# Nanobody substitutions against a RelE/ParE family toxin

Target, a type II toxin-antitoxin system RelE/ParE family toxin from Roseimicrobium: MPRILRTLASKQDYNDIYSYIAADSPNHAANLLRKLDARLKVLSENNLMGRRRPELAENLRSYPEGNYVIFYQPIEDGIILIRVLHSARDITTDYFNESDTP

Starting nanobody: QVQLVESGGGSVQAGGSLRLSCVASGDTSSIVEVGWFRQAPGKEREGVAALFLPAKFKYYADSVKGRFTVSLDNAKNTVYLQMNSLKPEDTALYYCAALVADPDYYSDEDDYDYWGQGTQVTVSA

The site spanned the target's N-terminal strand and helix (Arg3 to Gln12), strand residues from Gln73 to Arg83, and a stretch near the C-terminus around Phe96. The nanobody met it with all three CDR loops and framework residue Phe37. Numbering runs sequentially along each chain, without an antibody scheme.

All structures and binding outcomes here were computed, and none was measured. Each mutant was built on and compared with the reference, the best design up to that point, which was initially the starting nanobody.

## Mutant 1

Leu99→Phe + Asp111→Val + Tyr112→Phe, all in CDR3, was predicted to impair binding. Phe99 lost the leucine's contact with target Leu5, Val111 lay clear of the target, and Phe112 settled against target Leu8. The nanobody shifted, and its Phe52 left target Gln73 and Ile82. No single substitution could be blamed.

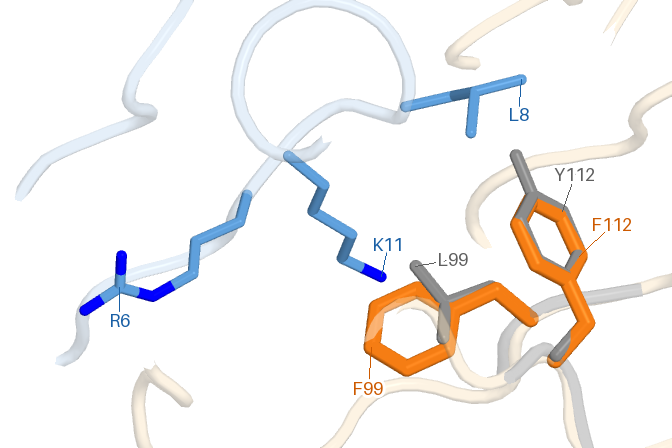
Leu99→Phe and Tyr112→Phe near target Arg6, Leu8 and Lys11, with the old binder overlaid on the new pose (old side chains gray, new orange, target residues blue). Each close-up shows one of several predicted models, with close polar atoms joined by dashes; the description keeps to bonds found in a majority of the models.

## Mutant 2

With Phe52→Leu + Leu99→Val + Tyr106→Leu, predicted affinity was far lower. In the reference, CDR2's Phe52 covered target Thr7, Gln73, Ile80 and Ile82, while Leu99 met target Leu5 and Tyr106 met target Arg3. The mutant could not be placed reliably, perhaps because three contacting side chains shrank at once.

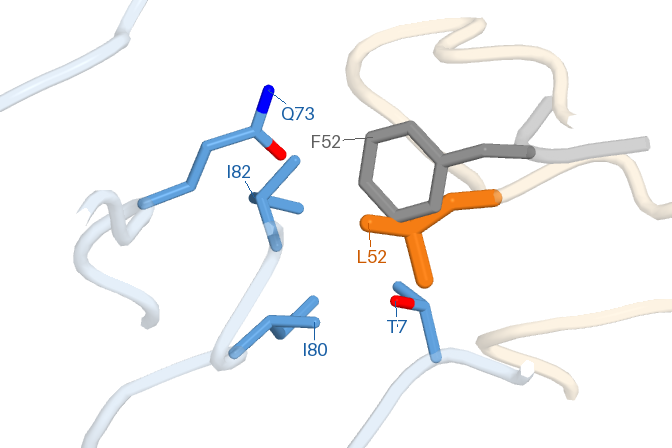
Phe52→Leu with target Thr7, Gln73, Ile80 and Ile82.

## Mutant 3

The CDR2 mutant Leu53→Ile was predicted to bind more weakly. Neither isomer touched the target consistently, so the contacts offered no explanation.

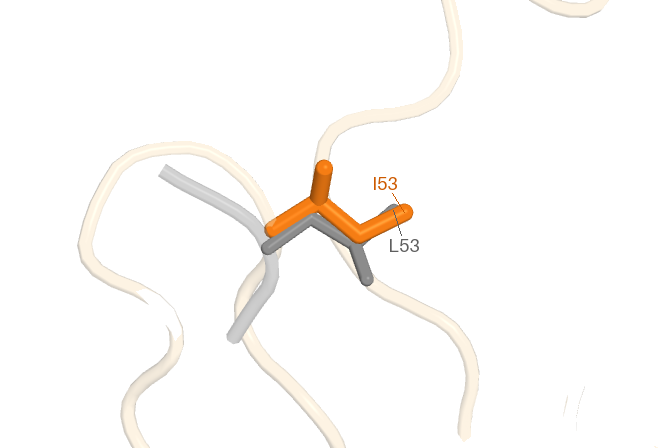
Leu53→Ile, with no target residue near enough to draw.

## Mutant 4

Ala55→Gly + Ser107→Thr + Asp108→Glu left predicted affinity about the same, and the reference was kept. In CDR2, Ala55 had grazed target Phe96, and glycine instead grazed target Asn97 and Glu98. CDR3 positions 107 and 108 stayed off the target, which may explain why conservative changes there were tolerated.

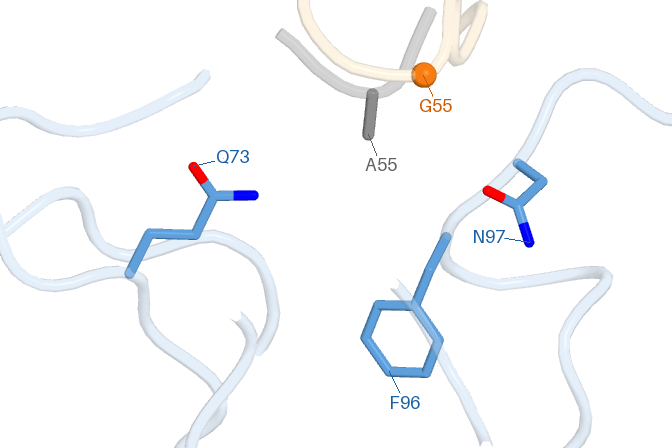
Ala55→Gly beside target Gln73, Phe96 and Asn97.

## Mutant 5

Asp102→Arg in CDR3 was predicted to impair binding. The aspartate had sat at the edge of target Arg3, whereas arginine found no lasting partner. Reversing the charge may have turned a weak attraction into repulsion.

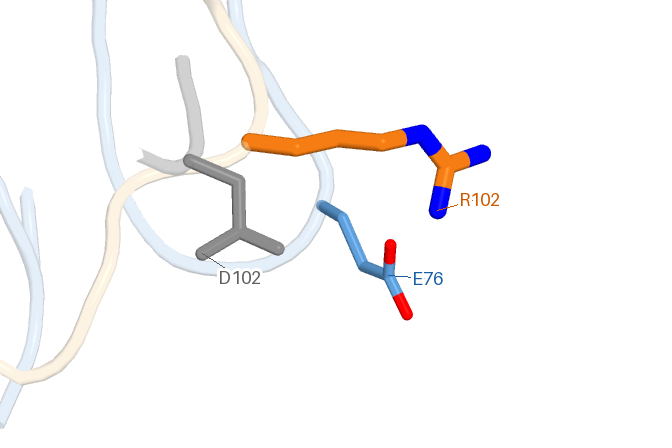
Asp102→Arg with target Glu76.

## Mutant 6

Predicted affinity was much lower for Ala50→Met in CDR2. The alanine's methyl group had rested directly against target Leu8, and with methionine the complex had no dependable geometry. There was probably no room for a long side chain.

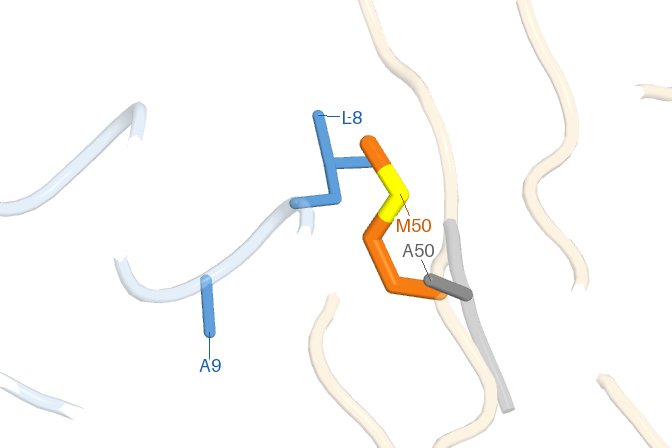
Ala50→Met overlaid on the reference pose, with target Leu8 and Ala9.

## Mutant 7

Ala50→Ile was predicted to bind far more weakly. The snug alanine contact with target Leu8 again gave way to an uncertain placement. Flexible and branched hydrophobic residues fared alike, suggesting that size was the limit.

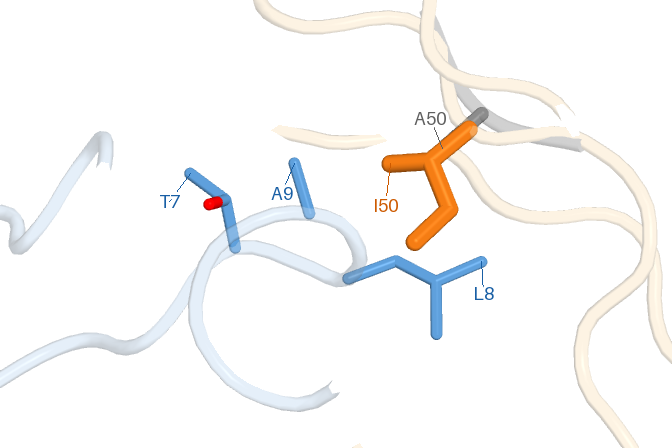
Ala50→Ile overlaid on the reference pose, with target Thr7, Leu8 and Ala9.

## Mutant 8

For Pro103→Gln in CDR3, predicted affinity was lower. A glancing contact with target Arg3 became an equally faint one with target Glu76. That exchange explained little, although proline restricts the backbone and may have helped shape the loop.

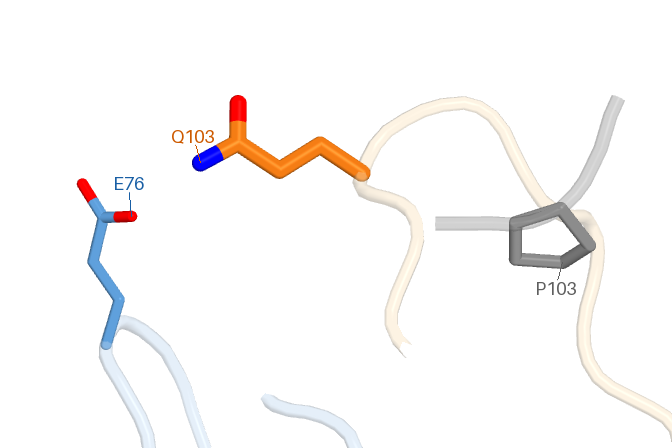
Pro103→Gln near target Glu76, with the old binder overlaid on the new pose.

## Mutant 9

Ala55→Ser + Asp102→Tyr + Asp111→Glu was predicted to improve binding and became the reference. Where alanine had only brushed target Phe96, Ser55 hydrogen-bonded to its backbone and touched target Asn97. Tyr102 traded a marginal contact with target Arg3 for packing and a backbone hydrogen bond at target Glu76. Glu111 remained peripheral. The two new hydroxyl groups plausibly helped, but none of the substitutions was tested alone.

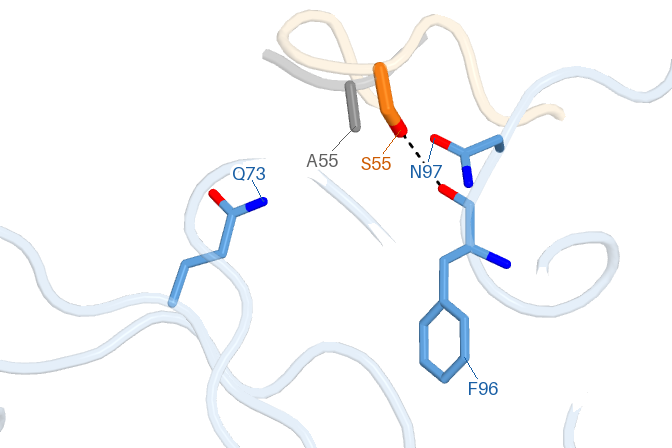
Ala55→Ser beside target Gln73, Phe96 and Asn97.

## Mutant 10

Ala101→Leu in CDR3 was predicted to bind more tightly and was carried forward as the reference. Alanine had only skimmed target Arg3, Leu5 and Ile75. Leucine lay against Ile75 and hydrogen-bonded to Arg3 through its own backbone, probably filling spare hydrophobic space. Meanwhile, nanobody Tyr102 exchanged its packing and backbone bond at target Glu76 for a bond to that side chain, and nanobody Val32 drew back from target Ile80.

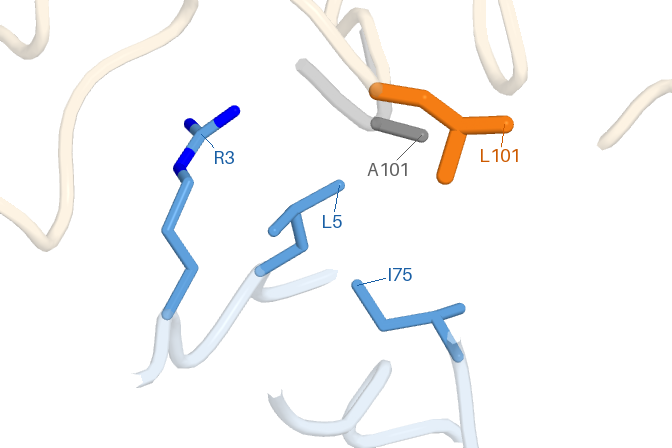
Ala101→Leu with target Arg3, Leu5 and Ile75.

## Mutant 11

Tyr59→Leu in CDR2 was predicted to impair binding severely. The tyrosine had stretched across Leu8, Ala9 and Gln12 of the target helix, and no convincing complex emerged without it. Leucine presumably could not replace the broad, flat ring.

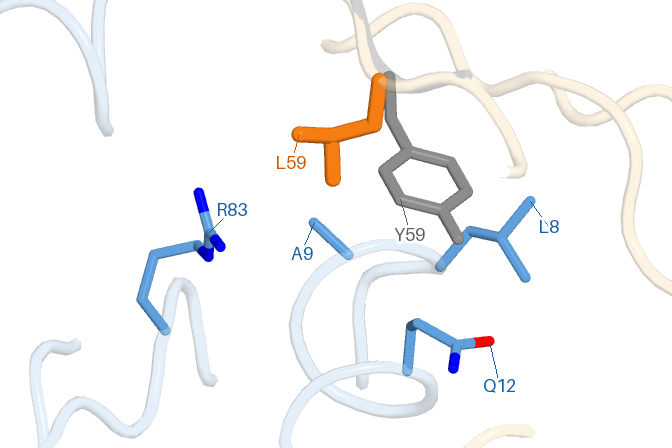
Tyr59→Leu overlaid on the reference pose, with target Leu8, Ala9, Gln12 and Arg83.

## Mutant 12

Predicted affinity was far lower with Ser55→Tyr + Phe57→Gln + Leu101→Phe. Tyr55 gave up the bond to target Phe96 and reached target Glu58, Leu60, Gln73 and Ile82, among others. CDR2's Phe57 had lain along target Tyr95, Phe96 and Asn97, whereas glutamine packed only against Phe96 and bonded to the Tyr95 backbone. Phe101 touched target Leu5, Ile75 and Glu76 but lacked the bond to target Arg3. The nanobody moved, and its Tyr102 lost the Glu76 bond. The new contacts evidently did not repay these losses.

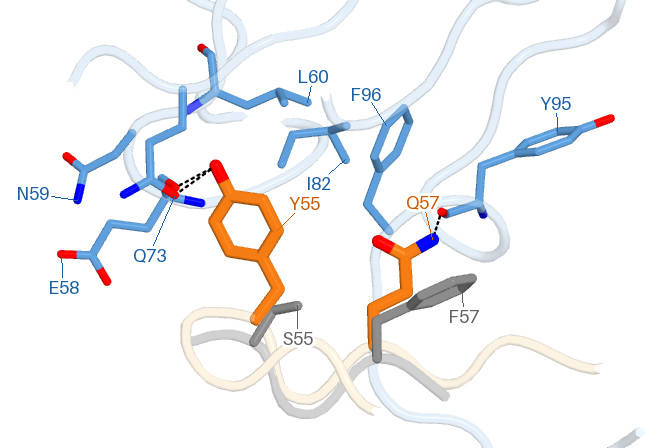
Ser55→Tyr and Phe57→Gln with target Glu58, Leu60, Gln73, Ile82, Tyr95 and Phe96.

## Mutant 13

Ser55→Gly + Phe57→Ala + Leu99→Met was predicted to bind much more weakly. It removed the hydroxyl bonded to target Phe96 and the ring beside target Tyr95 to Asn97, and altered the partner of target Leu5. Its placement was unreliable. Gly55 had been tolerated in mutant 4, which pointed tentatively to the other two positions.

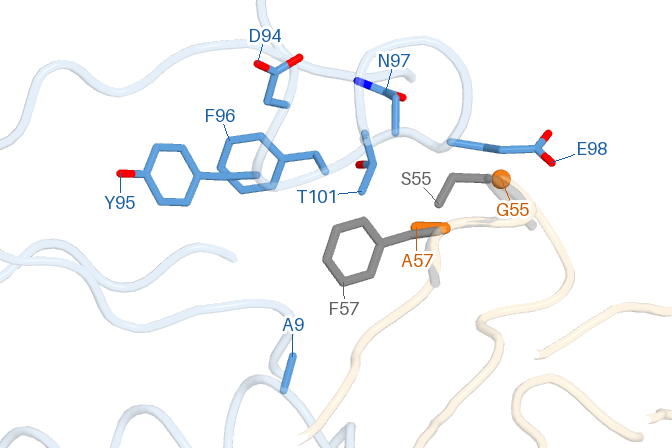
Phe57→Ala and Ser55→Gly overlaid on the reference pose, with target Ala9 and Asp94 to Glu98.

## Mutant 14

Tyr106→Glu in CDR3 made little difference to predicted affinity and was not adopted. The ring's contact with target Arg3 disappeared, and glutamate formed no salt bridge in its place. That contact therefore seemed dispensable.

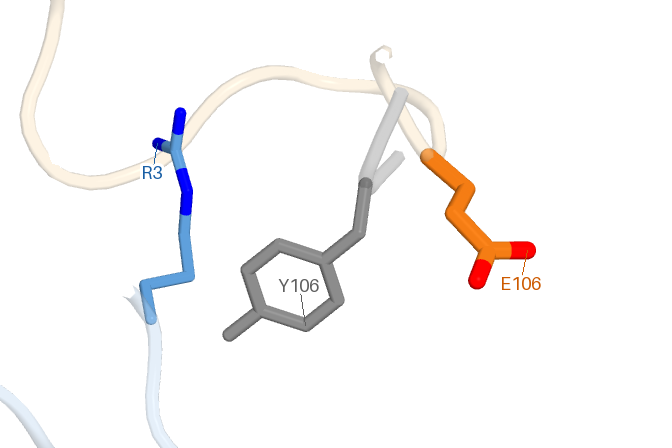
Tyr106→Glu with target Arg3.

## Mutant 15

Leu99→Gln was predicted to impair binding greatly. Leucine had made a nonpolar contact with target Leu5, and the mutant had no well-defined bound position. Glutamine is similar in size, so burying its polar amide was a likely cost. This substitution showed that position 99 mattered on its own.

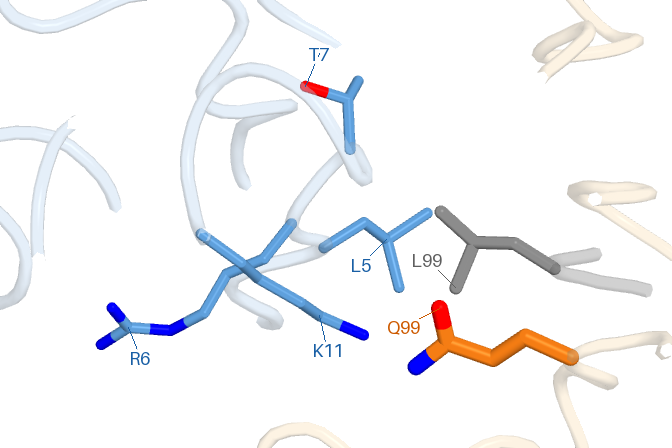
Leu99→Gln with target Leu5, Arg6, Thr7 and Lys11.

## Mutant 16

With Tyr59→Asp, predicted affinity was much lower. The ring covering target Leu8, Ala9 and Gln12 was gone, and the complex could not be modelled with any certainty. As with leucine, lost surface was the likely cause, here perhaps compounded by a charge beside nonpolar residues.

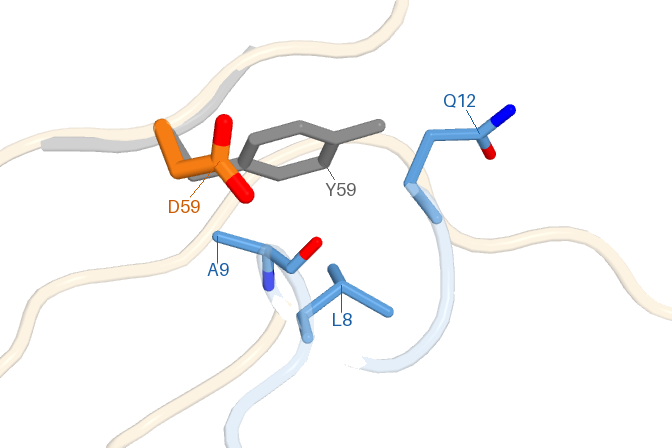
Tyr59→Asp overlaid on the reference pose, with target Leu8, Ala9 and Gln12.

## Mutant 17

Val32→Ile in CDR1 was predicted to bind about as well as the reference, which was retained. The extra carbon turned slight contacts with target Leu5 and Ile80 into proper packing. The contacts did not explain why this brought no gain.

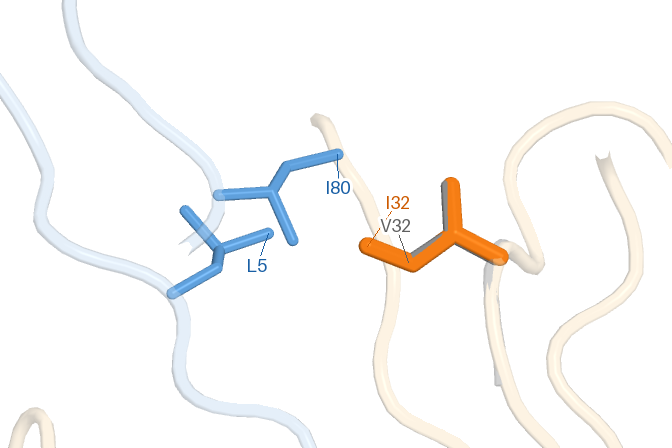
Val32→Ile with target Leu5 and Ile80.

## Mutant 18

Ser55→Ile + Phe57→Lys + Leu99→His was predicted to bind far more weakly. The hydroxyl bonded to target Phe96 was removed, a charged chain replaced the ring beside target Tyr95, and a polar ring replaced the partner of target Leu5. No trustworthy arrangement was found, and the three effects could not be separated.

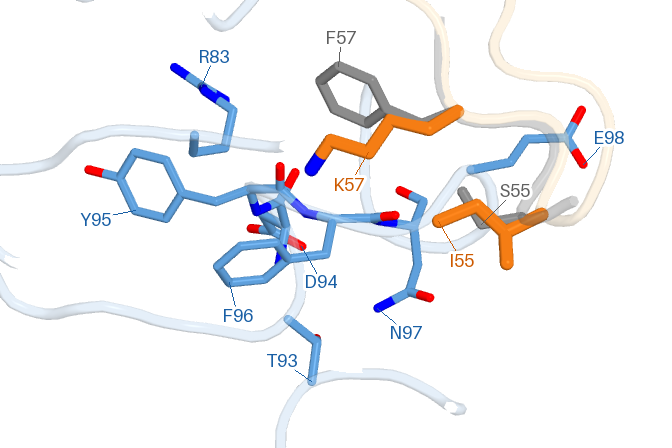
Phe57→Lys and Ser55→Ile overlaid on the reference pose, with target Arg83 and Thr93 to Glu98.

## Mutant 19

Tyr106→Phe was predicted to impair binding. Phenylalanine left target Arg3 and only brushed target Met1, while nanobody Phe57 gained a contact with target Ala9. Glutamate had also lost Arg3 without penalty, so that loss did not account for the result. The position may simply prefer a polar group.

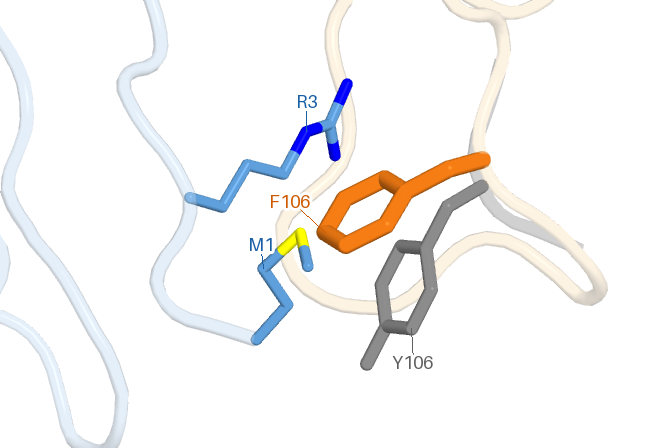
Tyr106→Phe with target Met1 and Arg3.

## The final design and what the target wants

Mutant 10 was the best design overall, carrying Ala55→Ser + Ala101→Leu + Asp102→Tyr + Asp111→Glu. It was predicted to bind far more tightly than the starting nanobody, with a confidently modelled interface.

Final nanobody: QVQLVESGGGSVQAGGSLRLSCVASGDTSSIVEVGWFRQAPGKEREGVAALFLPSKFKYYADSVKGRFTVSLDNAKNTVYLQMNSLKPEDTALYYCAALVLYPDYYSDEDEYDYWGQGTQVTVSA

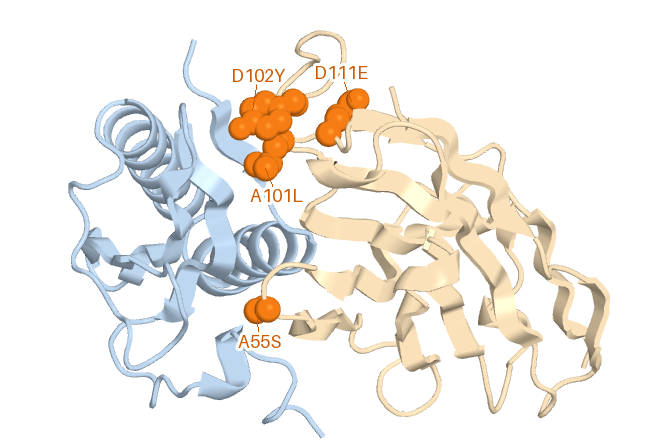
The final complex, with the target pale blue, the nanobody pale orange and side chains that differ from the start as orange spheres.

The predictions favored a close-fitting, largely nonpolar core: small Ala50 against target Leu8, aromatic Tyr59 along the target helix, Leu99 against target Leu5, and Leu101 against target Ile75. They also supported keeping Phe52 over target Ile80 and Ile82, and Phe57 along target Tyr95 to Asn97, although these rings were only changed in combinations.

Polar contacts surrounded this core. Ser55 and Tyr102, favored as part of a set, offered hydroxyls to the target's Phe96 backbone and Glu76. Nanobody Lys58, Asp110 and Asp113 formed salt bridges with target Glu98, Arg6 and Arg3, respectively, but were never varied.

The predictions argued against bulk at nanobody position 50, a smaller non-aromatic residue at 59, a polar one at 99, arginine at 102 and phenylalanine at 106, and for leaving Leu53 and Pro103 alone. They favored modest additions that preserved the existing fit, and extra contact alone did not guarantee higher predicted affinity.